The binding site on this biliverdin-producing heme oxygenase from Paracoccus posed a problem of mixed chemistry. Its helices presented aromatic and aliphatic side chains alongside arginines, lysines and aspartates, so a binder had to cover nonpolar surface while accommodating charges of both signs.

Target sequence: MTQITPLAPPQAALDRSAMLRQETRTAHKGVDDAIMESGALDSPQNYMCFVRFQHQLMLDLEPLYRRADLQQIIPDLPQRSRLAAVESDAAYLEIDLPESYANSLDLSGISIPEALGWLYVSEGSNLGAAFLAKAVLAHEMTGDAGAAHLAAPPVGRAAHWRGFTTALNAVKQSTDEERSTIDGARNAFAHVRVLIGTHLPG

Starting 74-residue minibinder: MTILEALFYEVGEDLQARGAYNPEFDPAENARRLNRYYAEARRTGDEELWNFVRYRKRQLGIPTDDDDSDSILF

Modelled complex:
Amino acid sequence: MTQITPLAPPQAALDRSAMLRQETRTAHKGVDDAIMESGALDSPQNYMCFVRFQHQLMLDLEPLYRRADLQQIIPDLPQRSRLAAVESDAAYLEIDLPESYANSLDLSGISIPEALGWLYVSEGSNLGAAFLAKAVLAHEMTGDAGAAHLAAPPVGRAAHWRGFTTALNAVKQSTDEERSTIDGARNAFAHVRVLIGTHLPG
Amino acid sequence: MTILEALFYEVGEDLQARGAYNPEFDPAENARRLNRYYAEARRTGDEELWNFVRYRKRQLGIPTDDDDSDSILF
């Protein structure tokens, strides 16, 4: 057997974000369809449900954004958290947020490879937020008025995402660790589906 | 129809009006057009165009750069 070049495989670590996209395509579509069909943005009242959904999700994720070991991998990780933004949106909308939620998750102790999978889903939602931000303009919600958690980061969504995927793709991982990262992303999508069912209308 | 569903319908109509996509064209012609608009959006920093062209390309199974991901809608 003759092999002309091994060049296709040498970029596997650089392609982790693409591998995650492929391995989570069905779960991702399930979340997108649920959001599209929910009517979550169709009225201010429904949008308040959406803000509660986002608040629980960002609260569950916050321990990952605060972990020093993950910050070594992604140096700007603390600045990537949108929890303060969604709390500001809730205050603007006069939403009474609870201190804790039923079905919350404790993610503080998960392995680094699994946490990278969770962060892939969380950070990828920044790109989708562009569509949500545009949609809620129908109710005059803006980055200064109820939709701060959907606002583009200062460098723009594309550059913000690339900063994340550059760091994600640079991590050296074993085959078992790659499996854990895939499992983390799938678990994150599954949790989002649970929270959609918990908080959104319909 | 939800507000999000209406938004994505309007995005499709806008891309068609710009000449980036036409359901009457063969798939290879649509891919060439979407790839051109994708490159233009990246060059000019047009984030809205970039997001909409990326999303349409993914719906149609048209390859994108390896450093890109699908937008996750939440």

The structures and binding effects described here, however plausible, were computed rather than measured. Every mutation was in the binder, and each mutant was made from and compared with the running best, initially the starting design.

## Mutant 1

Once L4I, R42Q and Y55V were made, the binder was predicted to grip the target far more loosely than the running best did. Binder L4 had nestled against target I35, M36, L41 and L132, binder Y55 against target F131, and binder R42 near the like-charged target R162. No reliable complex emerged, possibly because the β-branched replacements fitted their helical sites poorly.

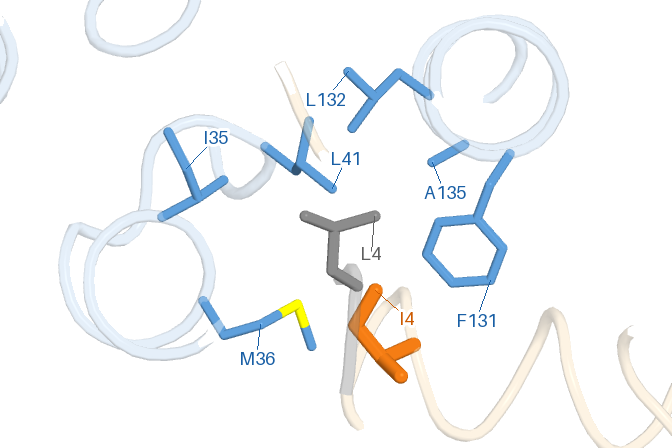
L4I is shown with the old side chain gray, the new one orange, and target residues including I35, M36, L41 and L132 blue. These views use one predicted model apiece and draw its polar contacts as dashes; the text goes by what most predictions agree on, which may be fewer bonds.

## Mutant 2

The L7F/R42E/Y55N mutant was expected to bind much more weakly than the running best. Binder L7 had rested on target F131 and K134, sharing F131 with binder Y55. Enlarging one residue and making the other small and polar may have spoiled that packing, although the new contacts could not be established.

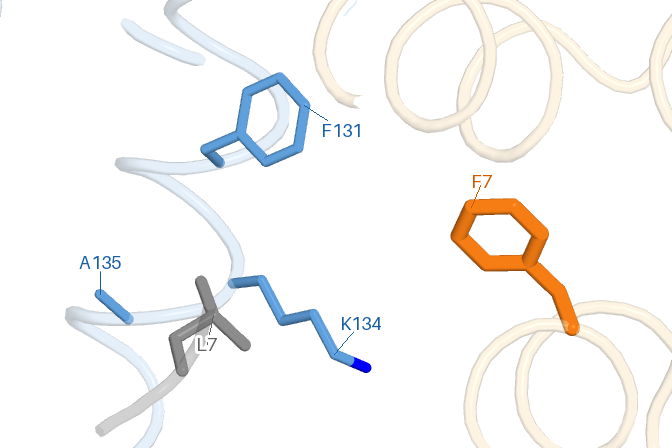
L7F is overlaid on the earlier design's pose, beside target F131, K134 and A135.

## Mutant 3

The affinity of the F8Y/E47G mutant was estimated to be far lower than that of the running best. Binder F8 had touched target M36 and F131, while binder E47 had formed a salt bridge with target R157. The mutant's placement was uncertain. A hydroxyl on a nonpolar patch or a flexible glycine in helix 3 could each have been costly.

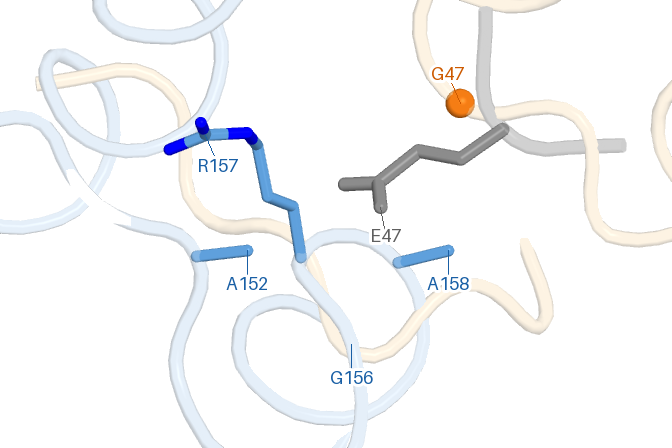
E47G is superimposed on the earlier pose, near target G156, R157 and A158.

## Mutant 4

The predicted consequence of R54M and S71K was greatly weakened binding. Binder R54 had only grazed target L127, whereas S71, in the binder's C-terminal tail, had lain against it and hydrogen-bonded through its backbone to target H28. Lysine may have been too long for that space, but no dependable structure was available to show this.

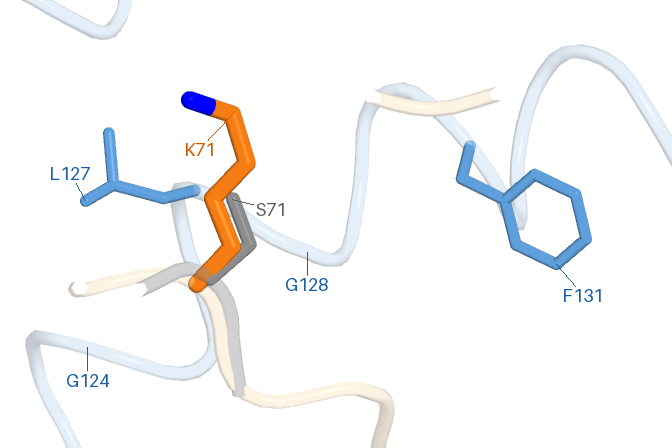
S71K is shown with target G124, L127, G128 and F131.

## Mutant 5

With Y9K and T64S in place, the binder was predicted to grip more tightly than the running best, and both mutations were carried forward. Binder position 9 made no persistent target contact before or after, and the new S64 merely brushed target R21. Elsewhere, binder R58 reached target H28, while binder E47 lost its salt bridge to target R157 and binder S69 its hydrogen bond to target Y120. These contacts did not readily explain the gain.

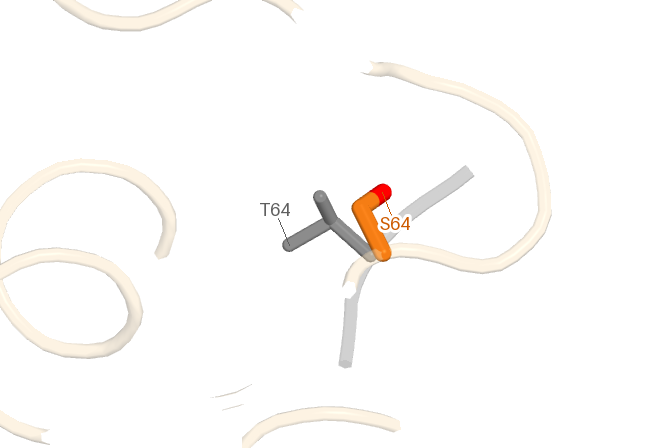
T64S is shown with no target residue near enough to draw.

## Mutant 6

Much weaker binding than that of the running best was expected of the F8M/R54Q/D68L mutant, which could not be placed reliably. Binder R54 and D68 had only skimmed target L127 and W161, respectively. Removing the binder's F8 ring from target M36 and F131 was therefore a plausible cause, though not an isolated one.

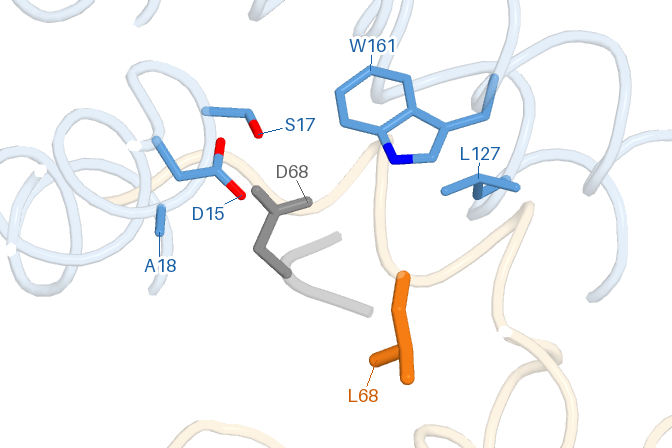
D68L is overlaid on the earlier pose, near target A18, L127 and W161.

## Mutant 7

The estimated affinity of the L7Y/D70A mutant fell far below that of the running best. Tyrosine added bulk where binder L7 had met target F131 and K134, and alanine removed the binder's D70 carboxylate from beside target R21 and H28. Crowding or lost charge complementarity might have contributed, but the bound arrangement was unresolved.

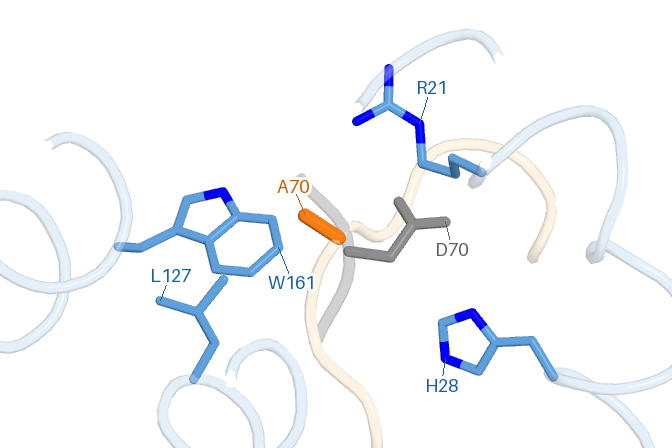
D70A is shown with target R21, H28, L127 and W161.

## Mutant 8

The computed consequence of L7D, R58S and I72L was severely weakened binding, with no trustworthy pose. Aspartate put a charge where leucine had covered target F131, and serine could not be expected to replace the salt bridge from binder R58 to target D32. Binder I72 had fitted among target H28, V121, G124 and F189, where even an isomer might have packed differently.

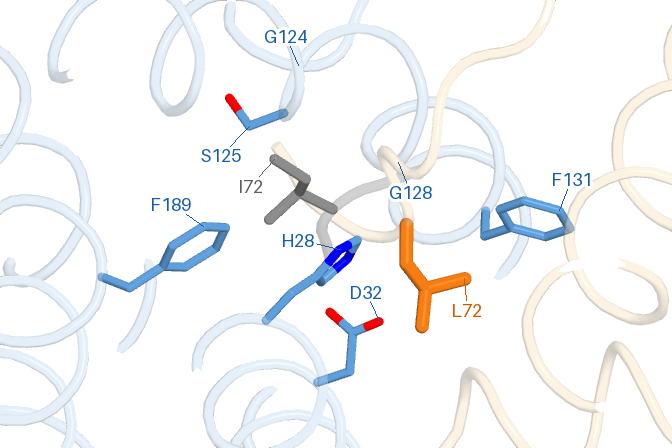
I72L is superimposed on the earlier pose, among target H28, G124, F131 and F189.

## Mutant 9

Once F8D and I72F were introduced, the modelled grip was far looser than that of the running best. Aspartate seemed a poor substitute for a ring lying on target M36 and F131, and phenylalanine may have overfilled the space by target G124 and F189. Without a credible complex, neither effect could be examined.

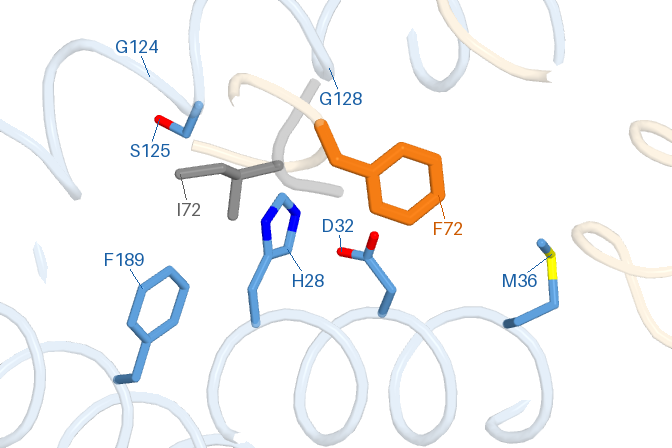
I72F is overlaid on the earlier pose, with target H28, G124, S125 and F189.

## Mutant 10

The I3E/N51A mutant was expected to show weaker binding than the running best. Binder E3 kept the backbone hydrogen bond to target D42 and gained a hydrogen bond to target H139, but it lost isoleucine's contact with target A135 and brought a like charge close to that aspartate. Binder position 51 still touched target F131, and binder E48 gained packing against target K134. Repulsion between the carboxylates offered one explanation, although N51A could have contributed.

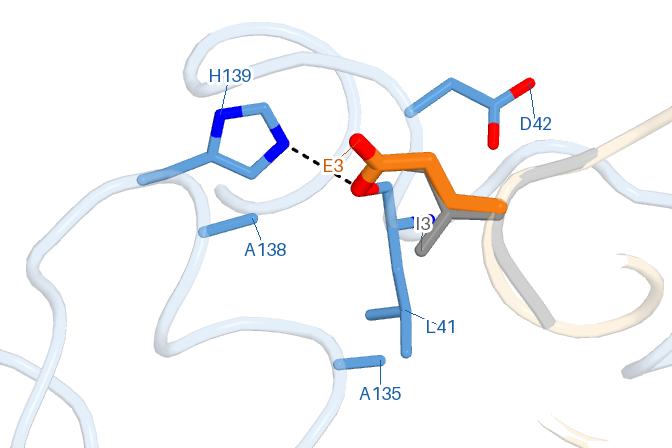
I3E is shown with target D42, A135 and H139.

## Mutant 11

The affinity of the L4V/L73Y mutant was estimated to be much lower than that of the running best, and its position on the target was uncertain. Binder L4 had contacted target I35, M36, L41 and L132, and binder L73 target D32, I35, G128 and F131. Valine may have left a gap at the first site, and tyrosine may have crowded the second.

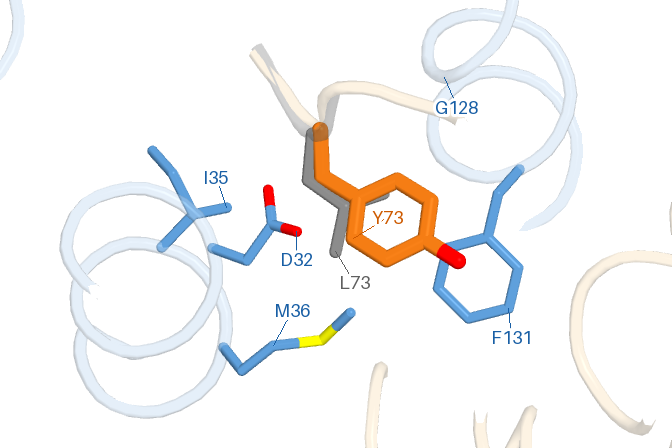
L73Y is shown with target D32, I35, M36, G128 and F131.

## Mutant 12

The predicted consequence of R42E and R56K was strengthened binding, and this mutant became the running best. In binder helix 2, E42 formed a salt bridge with target R162, where arginine had faced arginine. Binder position 56 had no lasting target contact in either form, so the charge reversal was the likelier cause, although it was not tested alone. Its presence in mutant 2 suggested that L7F, Y55N or both had driven that loss.

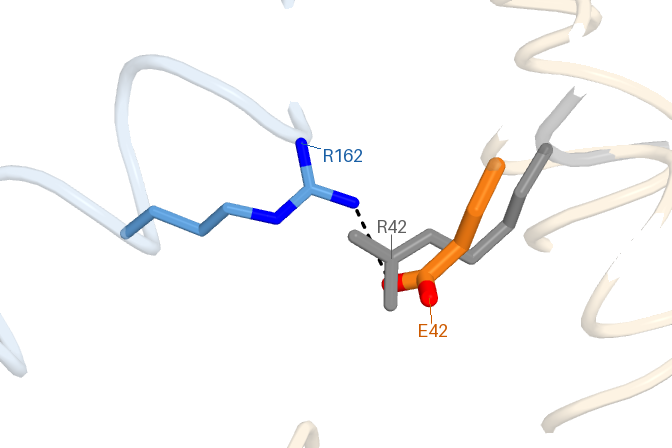
R42E is shown with target R162.

## Mutant 13

With V11I, Q16R and Q59E, the binder was predicted to grip about as tightly as the running best, and the mutations were not kept. Isoleucine at binder position 11 leaned on target F131 as valine had, while binder positions 16 and 59 stayed out of regular contact. The similar interface was consistent with the similar outcome.

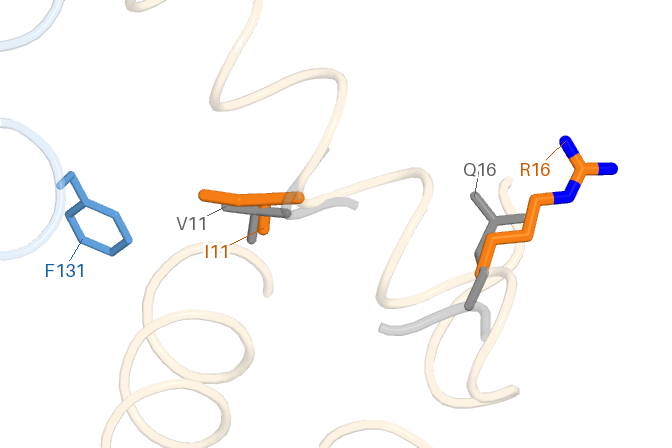
V11I and Q16R are shown with target F131.

## Mutant 14

The F8H/D68I mutant was expected to bind far more weakly than the running best. Histidine at binder position 8 no longer engaged target M36 and F131, and I68 in the binder's tail exchanged a salt bridge with target R21 for a backbone hydrogen bond. Binder T2 also lost its hold on target M36, G39 and D42. New salt bridges, from binder E10 to target K134 and binder E47 to target R157, apparently did not compensate.

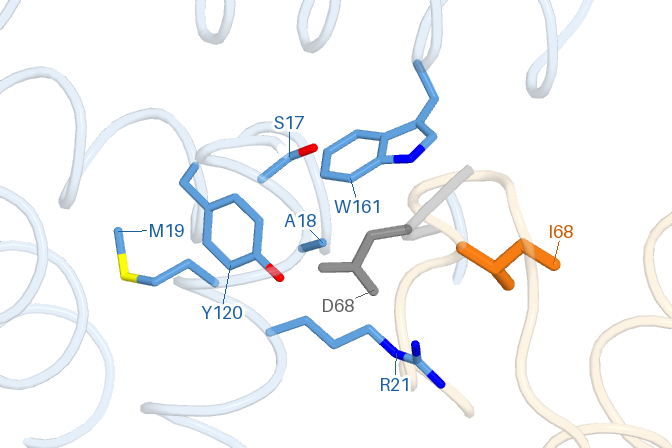
D68I is shown with target A18, R21, Y120 and W161.

## Mutant 15

The estimated affinity of the T2W/R54L mutant was far below that of the running best. Tryptophan lay against target S38, G39 and D42 but lacked threonine's hydrogen bond to the target M36 backbone, and leucine gave up a marginal contact with target L127. Binder L4 withdrew from target I35 and binder E47 lost a hydrogen bond to the target A158 backbone, although binder F74 reached target V31. The bulky indole may have shifted the start of helix 1, but R54L could not be excluded.

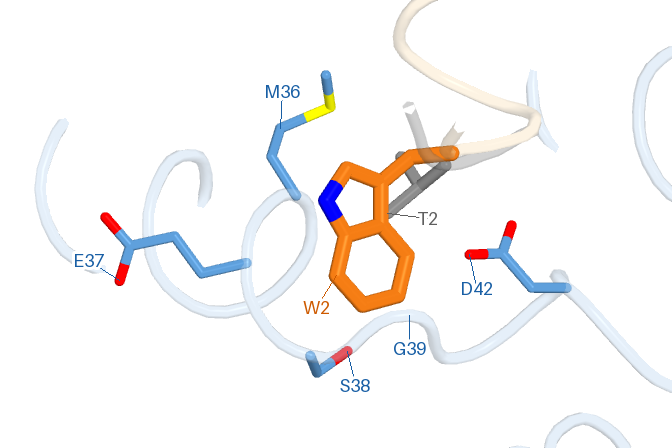
T2W is shown with target M36, S38, G39 and D42.

## Mutant 16

The modelled consequence of I72Q and L73Q was greatly weakened binding. Neither glutamine stayed in contact with the target. The packing of both aliphatic residues disappeared, as did their backbone hydrogen bonds to target G124 and D32, and binder D70 no longer lay against target R21 and H28. Despite a new salt bridge from binder D66 to target R162, the tail seemed to need nonpolar side chains here to remain seated.

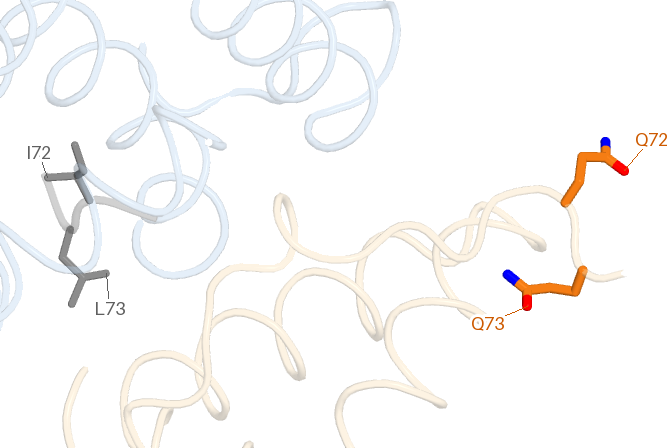
I72Q and L73Q are shown with the old binder overlaid on the new pose and no target residue close enough to draw.

## Mutant 17

Once L4S and I72H were made, the predicted grip was much looser than that of the running best, and no convincing complex was obtained. Both mutations put polar groups where aliphatic side chains had met nonpolar surface, around target L41 and L132 for the first and target V121 and F189 for the second. Lost hydrophobic burial was a reasonable inference.

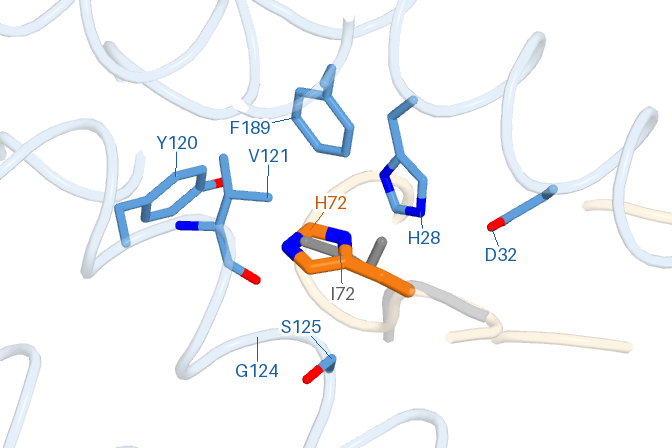
I72H is shown with target H28, V121, G124 and F189.

## Mutant 18

The G12T/F25L/Q59E mutant was expected to show stronger binding than the running best, and its mutations were retained. None of these positions touched the target consistently before or after. In the binder's tail, however, the D65 and D68 backbones gained hydrogen bonds to target R21, and D70 gained a salt bridge to target R25. Binder T2 lost contacts with target M36 and G39, and binder E47 with target G156. The benefit was presumably indirect and could not be assigned to one mutation.

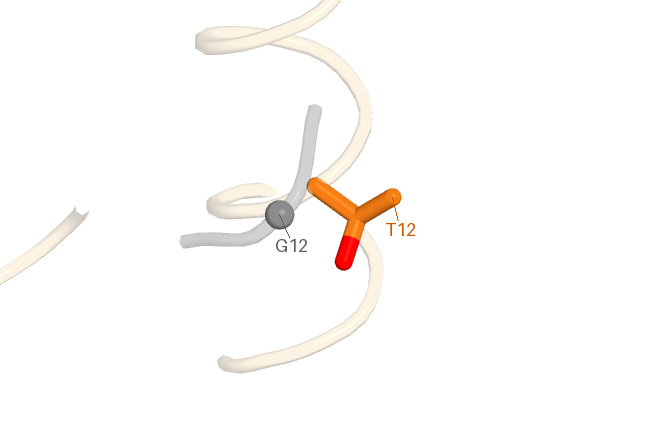
G12T is shown with no target residue within drawing range.

## The final design and the target's preferences

Mutant 18 was the best design overall and was predicted to bind far better than the start. It carried Y9K, G12T, F25L, R42E, R56K, Q59E and T64S, and its interface was modelled with confidence.

Final sequence: MTILEALFKEVTEDLQARGAYNPELDPAENARRLNRYYAEAERTGDEELWNFVRYKKRELGIPSDDDDSDSILF

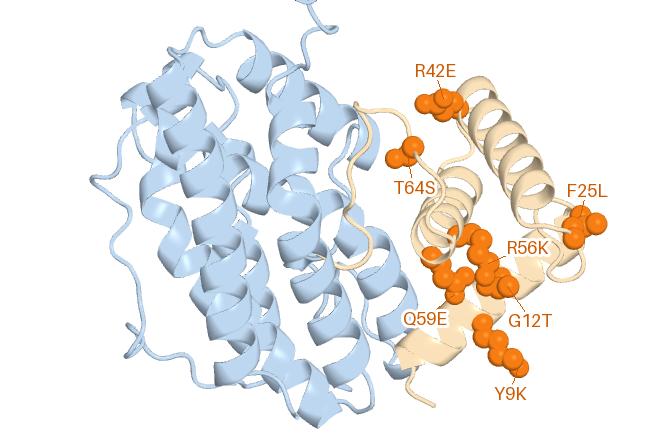
The whole final complex is shown with the target pale blue, the binder pale orange and the side chains that differ from the start as orange spheres.

The predictions favored nonpolar cover around target F131 and M36, supplied by binder L4, L7 and F8 in helix 1 and F52 and Y55 in helix 3, with binder I3 and W50 extending the contact. They also favored a hydrophobic end to the tail. In the final complex, binder I72 had moved against target F131, binder L73 lay on target I35, M36 and L132, and binder F74, which was never varied, reached target F53, L57 and V192.

Around this core, the favored design matched the target's charges. Acidic binder E42 faced target R162, acidic binder D70 faced target R21 and R25, binder E48 paired with target K134, and basic binder R58 with target D32. The predictions argued against an acid beside target D42, bulky residues at binder positions 2 and 71, and polar or reshaped side chains at binder positions 4, 7, 8, 55, 72 and 73. Because mutations always came in combination, these assignments remained inferences, but together they favored preserving the nonpolar core and complementing the charges at its rim.